# Side-chain requirements of a minibinder for a bacterial helix-turn-helix regulator

The surface covered by the binder spanned a helix of the target, a bacterial helix-turn-helix transcriptional regulator, and extended over neighbouring loops and strands. It combined a largely nonpolar patch of tyrosine, valine, alanine and proline with a border of basic residues.

Target sequence: MKHQNLDEYIHLLRRPLVENITGLGRSAIYALVAQGDFPAPVRLTAKSVAWRSDEVQAWVNSRPSTKS

Starting binder, 94 residues: GKYLLRIVVYKDEEDEDDEVMLAAAIKNLETGEIIPFPILKISENFTLESFLNTVGKVKPEFKDKVLEVLEENGFDIEETLNGEYRMYEFIFEQ

Structure prediction before any mutation:
């Protein structure tokens, strides 16, 4: 564990925070997961999942510009 | 060609109703082309035939193969009703 900077850790993000970070709605997130265009979540418990922050950030960083 | 069927089952956490949703797509693994399907609500009246009818409307040539793949792998639509997140992946030739 790096004790000096918590930003260096991968965090597990629940869906509401993923929506806020990405701008995606709930159904869009799961549709894109099915399409392979958004990272699949990891399982936390039998009833819950979360997304790895590094994978969400990579997705954010990879968004194409709308300029042609 | 070689294809991946992916099915994601999830519960709508912001809706206080106890409804389970299904998102699915087929990806052509040789070209990268994606065939998305409309998101479906799964309820006690939802059946495998309901999903296959959606496949038939979107890409009719895949309907029979999708049925075959789901049956061969023991896909049980009733299993999806418990509200747990599930992802199913099936690779097939068409």
């Amino acid at each position: 564990m790096k004790h000096q900077n918590l930003d260096e850790y991968i965090h597990l993000l629940r869906r509401p925070l993923v929506e806020n970070i990405t701008g995606l709605g709930r159904s869009a997130i799961y549709a894109l997961v099915a399409q392979g265009d958004f990272p699949a979540p990891v399982r936390l418990t039998a009833k819950s999942v979360a997304w790895r922050s590094d994978e969400v950030q990579a997705w954010v960083n990879s968004r194409p510009s709308t300029k042609s | 060609g070689k294809y991946l069927l992916r099915i994601v089952v999830y519960k709508d956490e912001e809706d206080e109703d106890d409804e389970v949703m299904l998102a699915a797509a087929i990806k052509n693994l040789e070209t990268g082309e994606i065939i998305p399907f409309p998101i479906l609500k799964i309820s006690e009246n939802f059946t495998l035939e309901s999903f296959l009818n959606t496949v038939g409307k979107v890409k009719p040539e895949f309907k029979d193969k999708v049925l075959e793949v789901l049956e061969e792998n023991g896909f049980d639509i009733e299993e999806t009703l418990n509200g747990e997140y599930r992802m199913y992946e099936f690779i097939f030739e068409q």

In the starting design, binder Val8, Tyr10 and Tyr85 covered the patch around target Tyr30, binder Ala25, Ile34 and Pro36 surrounded target Gln35, and an acidic binder loop faced target Arg15 and Arg26. All structures and effects on binding described here were computational predictions, and none was measured. Each candidate was built from and compared with the best design so far, termed the current lead.

## A25Y+Y85W

When A25Y+Y85W was applied, contact with the target was predicted to weaken sharply. Binder Ala25 had rested against target Gln35, while binder Tyr85 lay on target Tyr30, Pro41 and Val49 and made a backbone hydrogen bond to Arg43. The candidate could not be placed reliably, so either larger ring may have been responsible. The starting design remained the current lead.

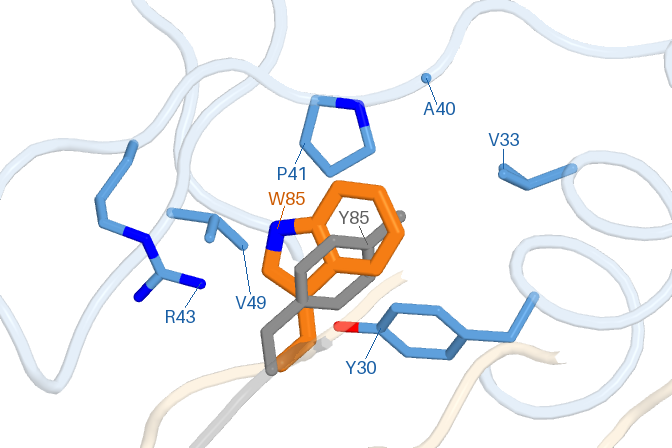
Y85W laid onto the earlier design's pose near target Tyr30, Pro41, Arg43 and Val49, with the old side chain gray, the new one orange and target residues blue. In every panel, a dashed line is a polar contact in that particular model; the discussion ignores those that don't recur across predictions.

## V8L+D12T

In the V8L+D12T variant, predicted recognition of the target was poorer. Binder Leu8 met target Val33 and Ala34 as valine had, but neutral Thr12 only grazed target Arg26, with which aspartate had formed a salt bridge. Binder Glu14 and Met87 also lost packing against target Arg26 and Ala40, respectively. The missing charge was a plausible cause, although leucine may have contributed.

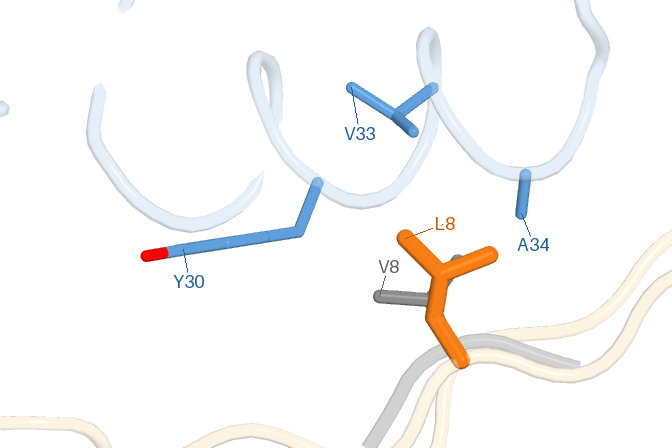
V8L beside target Tyr30, Val33 and Ala34.

## V8Y+E14Q

When V8Y+E14Q was introduced, the modelled complex was much weaker. The mutations placed a bulky ring where binder Val8 had met target Val33 and Ala34, and removed the charge that paired binder Glu14 with target Arg26. No dependable binding geometry emerged to distinguish crowding from the loss of charge.

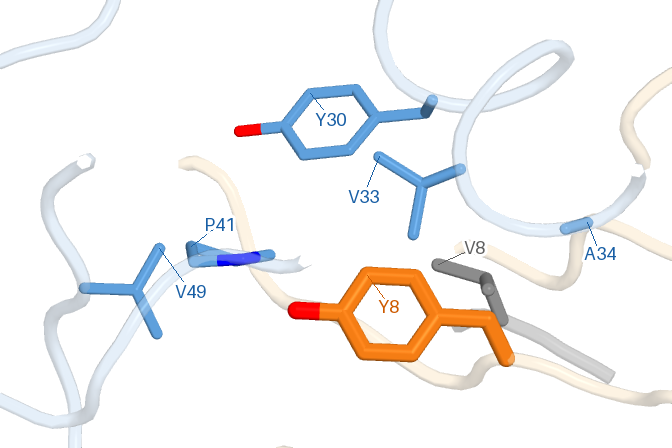
V8Y among target Tyr30, Val33, Ala34, Pro41 and Val49.

## I34V+I39T

By the model's reckoning, the I34V+I39T variant was a stronger binder than the current lead, and it took over that role. Binder Val34, one carbon smaller than isoleucine, preserved the contact with target Gln35. Binder Thr39 gave up the contact of Ile39 with target Ser27 and formed no lasting replacement. These contacts did not explain the gain, and neither mutation was tested alone.

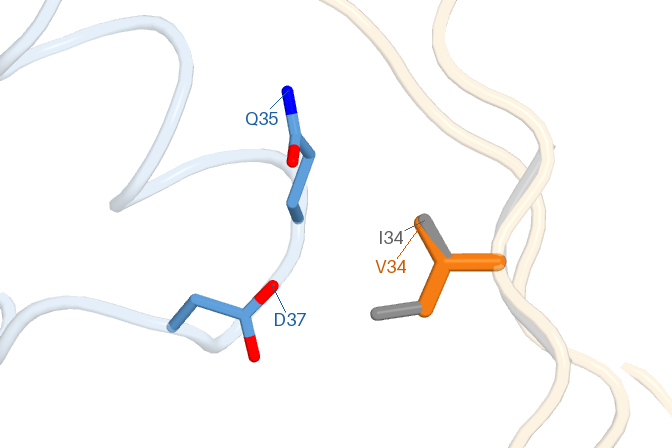
I34V near target Gln35 and Asp37.

## D12E+E84L

With D12E+E84L in place, the binder was predicted to underperform the current lead. Binder Asp12, by now paired with target Arg15, became a glutamate that formed a salt bridge and a backbone hydrogen bond with target Arg26 instead. Binder Leu84 leaned on target Lys47, which glutamate had only brushed. The new contacts may not have compensated for leaving Arg15 or removing an acid from a basic neighbourhood.

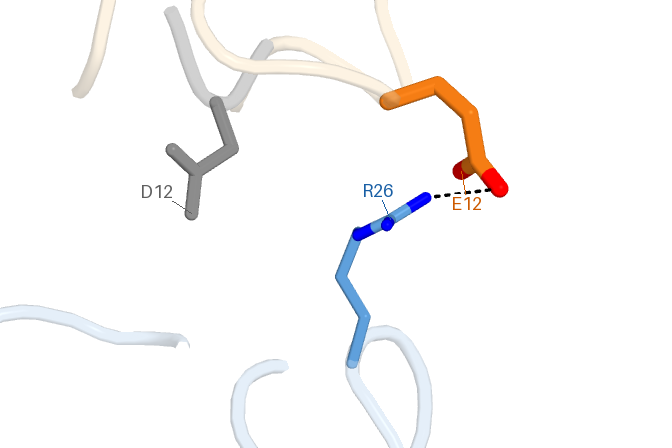
D12E beside target Arg26, with the old binder laid onto the new pose.

## Y10F+A25L

Predicted binding after Y10F+A25L deteriorated markedly. Binder Tyr10 had lain against target Arg26 and Tyr30, whereas phenylalanine, lacking the hydroxyl, met Ser27 and Tyr30. Binder Leu25 reached target Ala34 as well as Gln35, but binder Val34 lost Gln35 and binder Val8 lost Tyr30. The larger residue at position 25 may have displaced its neighbours.

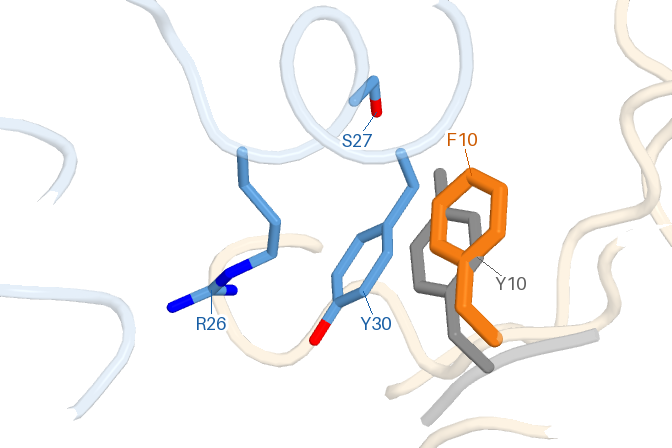
Y10F near target Arg26, Ser27 and Tyr30.

## Y10A+M87R

When Y10A+M87R was applied, contact with the target was expected to weaken. Binder Ala10 still touched target Tyr30 but no longer reached Arg26, which binder Glu19 and Met21 contacted instead. Binder Arg87, like the methionine before it, only skimmed target Ala40. Losing the aromatic ring was a reasonable explanation, though an added positive charge may also have suited this basic surface poorly.

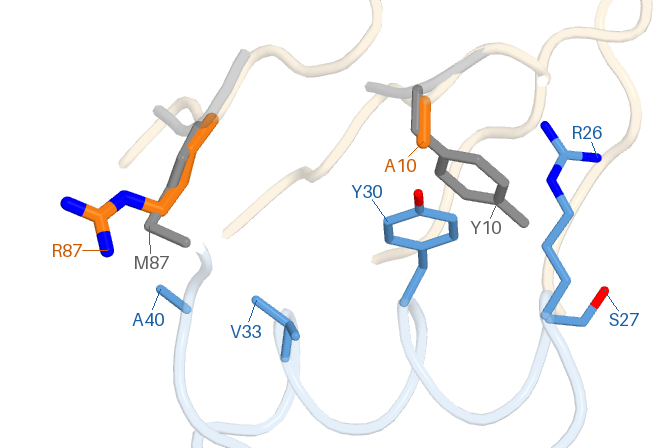
Y10A+M87R with target Arg26, Tyr30, Val33 and Ala40.

## D15V+A25V

In the D15V+A25V variant, computed recognition of the target was poorer. Binder position 15 had no persistent target contact with either side chain. Binder Val25 added target Ala34 to its contact with Gln35, and the hydrogen bond from binder Arg6 moved from the backbone of target Val33 to that of Ala34. Even this modest enlargement may have shifted the fit.

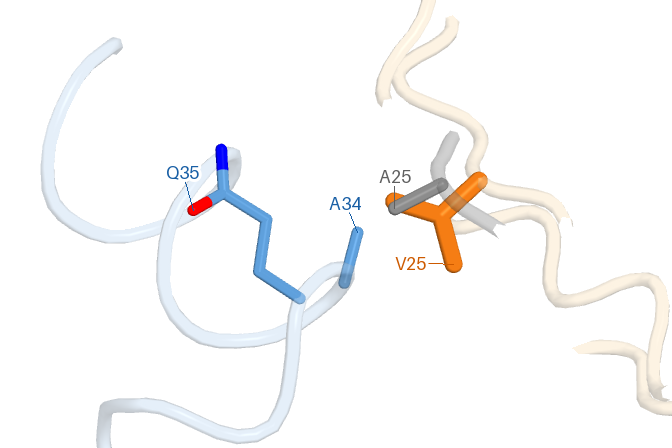
D15V's companion mutation, A25V, against target Ala34 and Gln35.

## I42L+L52A

When I42L+L52A was introduced, the predicted complex was tighter, and this candidate became the current lead, retaining I34V+I39T. Binder position 42, in a loop, and position 52, in a helix, made no sustained contact with the target before or after mutation. Any benefit was presumably indirect, perhaps through the binder's own packing, and could not be assigned to either change.

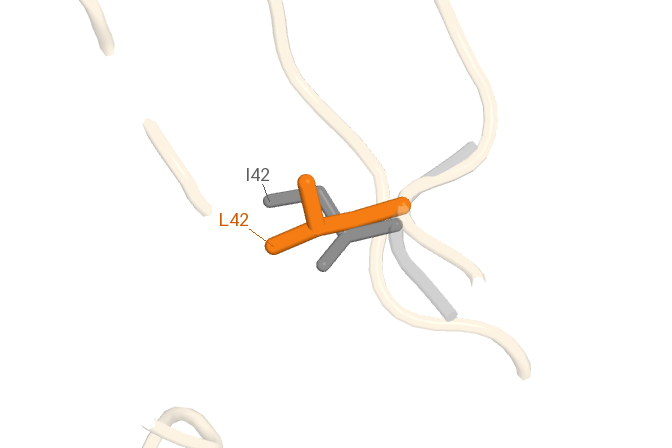
I42L, with no target residue close enough to be drawn.

## Y10R+E84M

By the model's reckoning, the Y10R+E84M variant was a far weaker binder than the current lead. In that lead, binder Glu84 formed a salt bridge with target Arg14, contacted Ser48 and hydrogen-bonded to the backbones of Lys47 and Val49; methionine merely rested against Lys47. Binder Arg10 kept tyrosine's contacts with target Arg26 and Tyr30 but brought a like charge close to Arg26, which lost its salt bridge to binder Asp18. Both mutations plausibly worsened the charge match, despite new salt bridges elsewhere.

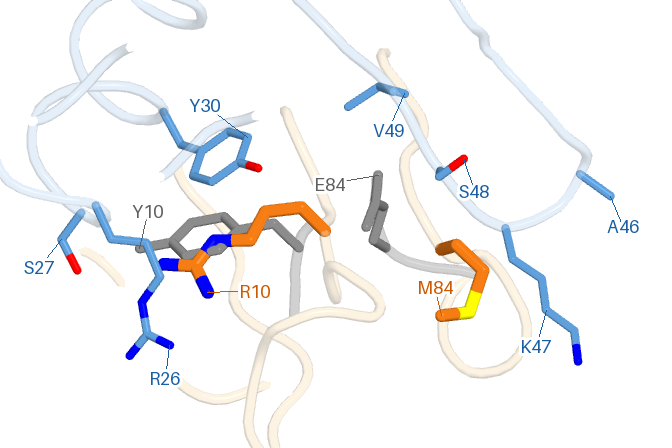
Y10R+E84M with target Arg26, Tyr30, Lys47, Ser48 and Val49.

## V34S+E84L

With V34S+E84L in place, the binder appeared in the model to underperform the current lead. Binder Ser34 stayed against target Gln35 and added a hydrogen bond to its backbone. Binder Leu84 kept the backbone hydrogen bond with target Lys47 but lost glutamate's links to Arg14, Ser48 and Val49. Although binder Glu13 paired with Arg14 instead, the result suggested that the acid at position 84 was hard to replace.

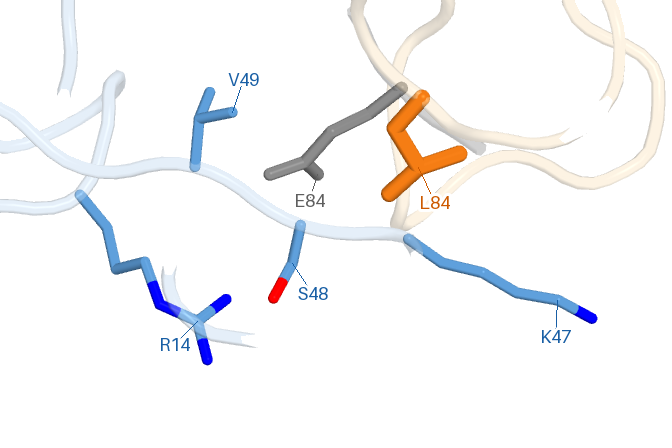
E84L near target Arg14, Lys47, Ser48 and Val49.

## A25Q+N82Q

Predicted binding after A25Q+N82Q deteriorated severely. Binder Ala25 had sat against target Gln35, whereas binder Asn82 lay only at the fringe of target Ala46 and Lys47. The candidate's position on the target was too uncertain to assign contacts, but crowding at position 25 would agree with the earlier enlargements there.

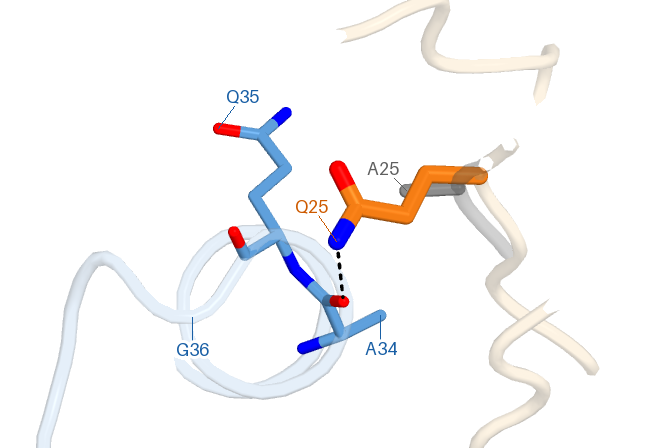
A25Q beside target Ala34, Gln35 and Gly36.

## V8F+D12N

When V8F+D12N was applied, contact with the target was predicted to weaken greatly. Binder Phe8 kept target Tyr30 but exchanged Ala34 for Val33 and Pro41. Neutral binder Asn12 hydrogen-bonded to target Arg26 in place of aspartate's salt bridges to Arg15 and Arg26. Binder Asp18 and Glu84 also lost their salt bridges, though binder Glu14 gained one, suggesting that the disturbance spread across the interface.

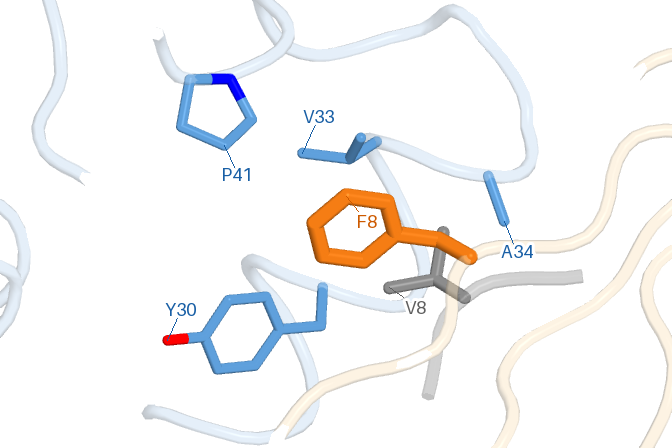
V8F among target Tyr30, Val33, Ala34 and Pro41.

## K11Y+E13Q

In the K11Y+E13Q variant, modelled recognition of the target was poorer. Binder Lys11 had only slight contact with target Arg26, and tyrosine held none. Binder Gln13 largely withdrew from target Lys47, against which glutamate had rested, while binder Asp12 lost its salt bridge to target Arg26. The mutations may have rearranged the acidic loop.

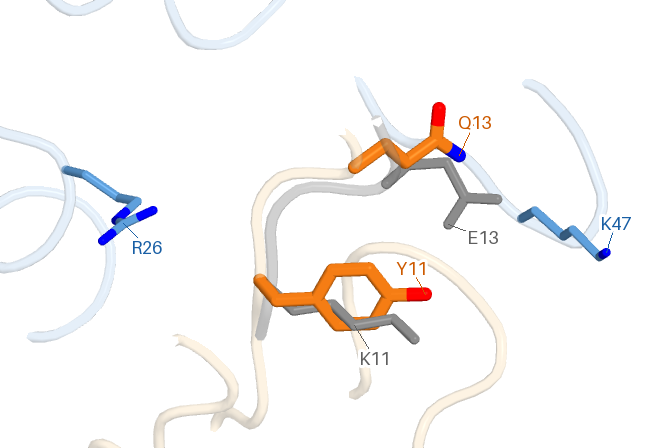
K11Y+E13Q near target Arg26 and Lys47.

## V8W+M87S

When V8W+M87S was introduced, the computed complex was much weaker, and no trustworthy arrangement was obtained. Binder Val8 had fitted against target Tyr30 and Ala34, whereas binder Met87 had only grazed target Val33 and Ala40. Tryptophan's bulk therefore seemed the likelier cause, though it was not isolated.

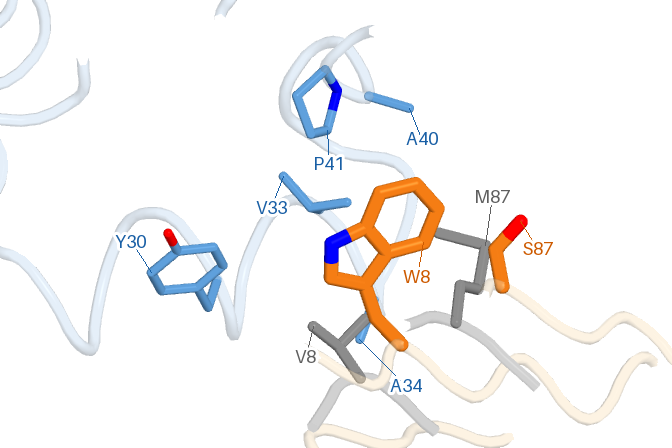
V8W+M87S with target Tyr30, Val33, Ala34 and Ala40.

## Y10F+Y85L

By the model's reckoning, the Y10F+Y85L variant was a much weaker binder than the current lead. Binder Leu85 retained tyrosine's partners, target Tyr30, Pro41, Arg43 and Val49, although an aliphatic side chain may have covered them less well. Binder Phe10 kept target Tyr30 but again lost Arg26. The salt bridges from binder Asp12 to target Arg15 and binder Asp18 to target Arg26 also disappeared, and a new one from binder Glu14 to Arg26 apparently did not compensate.

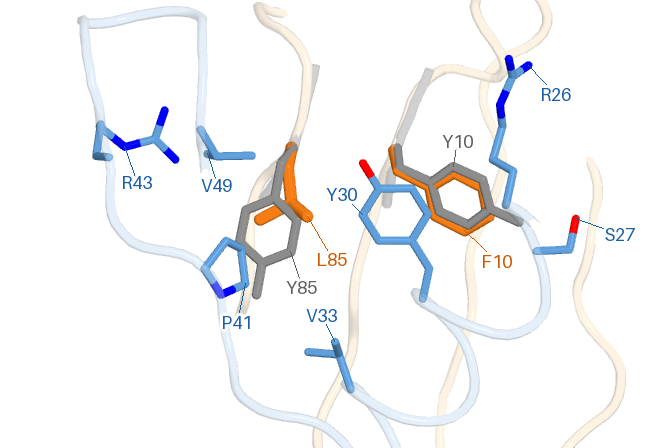
Y10F+Y85L with target Arg26, Tyr30, Pro41, Arg43 and Val49.

## A25R+G83S

With A25R+G83S in place, the binder was predicted to fall far short of the current lead. Binder Arg25 kept target Gln35 and reached Ala34, hydrogen-bonding to its backbone, while binder Ser83 met target Lys47 more fully than glycine had. As in the candidate carrying Leu25, however, binder Val34 lost target Gln35, again suggesting displacement by a long side chain.

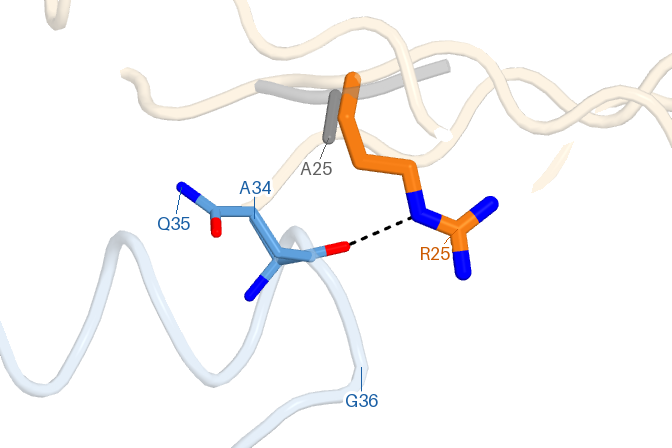
A25R beside target Ala34, Gln35 and Gly36.

## V8M+V34Y

Predicted binding after V8M+V34Y deteriorated sharply. Binder Val8 had met target Tyr30 and Ala34, and binder Val34 had met target Gln35. Both compact side chains gave way to larger ones, which may have prevented close approach, but the complex was modelled too uncertainly to show this.

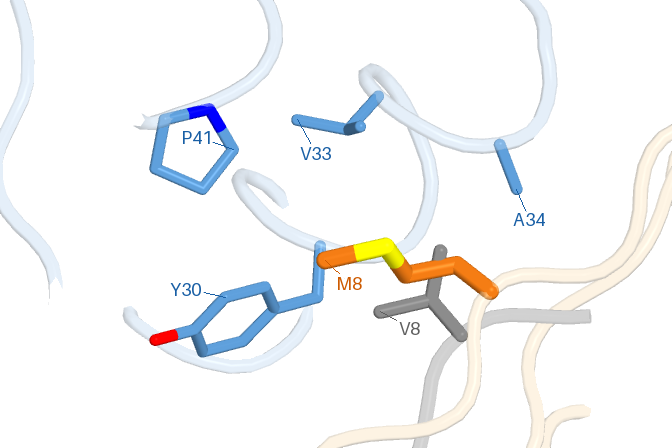
V8M among target Tyr30, Val33, Ala34 and Pro41.

## A25G+G83R

When A25G+G83R was applied, contact with the target was expected to weaken. Without alanine's methyl group, binder Gly25 lost target Gln35 and only brushed Ala34. Binder Arg83, replacing a glycine that had grazed target Lys47, hydrogen-bonded to the backbone of target Ala46 but approached the like charge of Arg43. Lost packing and repulsion could each have contributed.

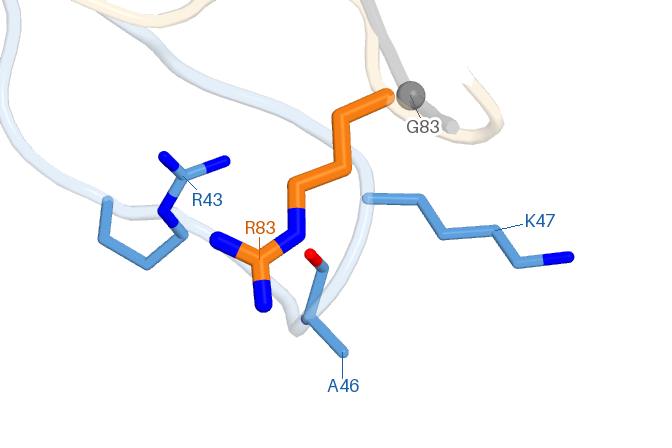
G83R near target Arg43, Ala46 and Lys47.

## The final design and the preferences of the target

The best design overall carried I34V+I39T+I42L+L52A. It was predicted to bind far better than the starting design, with a confidently modelled interface.

Final sequence: GKYLLRIVVYKDEEDEDDEVMLAAAIKNLETGEVIPFPTLKLSENFTLESFANTVGKVKPEFKDKVLEVLEENGFDIEETLNGEYRMYEFIFEQ

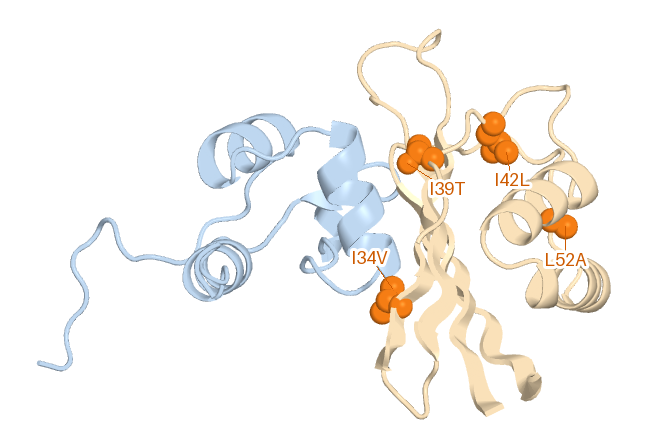
The whole final complex, with the target pale blue, the binder pale orange and the side chains that differ from the start shown as orange spheres.

Because mutations came in pairs, preferences at single positions remained inferences. At the nonpolar centre, the predictions favoured tyrosine at binder position 10, against target Arg26 and Tyr30, and at position 85, against target Tyr30, Pro41 and Val49 with a backbone hydrogen bond to Arg43. Along the target helix they favoured compact side chains: binder Val8 against target Tyr30 and Ala34, and binder Ala25 and Val34, alongside Pro36, against target Gln35. Every candidate that enlarged position 8 or 25 fared worse, as did the one that reduced position 25 to glycine.

At the basic border, the predictions favoured acids: binder Asp12 for target Arg15 and Arg26, binder Asp18 for Arg26, binder Glu13 beside target Lys47, and binder Glu84 for target Arg14 and the nearby backbone. They disfavoured neutralising positions 12, 13 or 84, placing arginine near the target's own arginines, and adding bulk where small residues already fitted. The predicted gains came from modest changes at or beyond the edge of the interface that left these central side chains in place.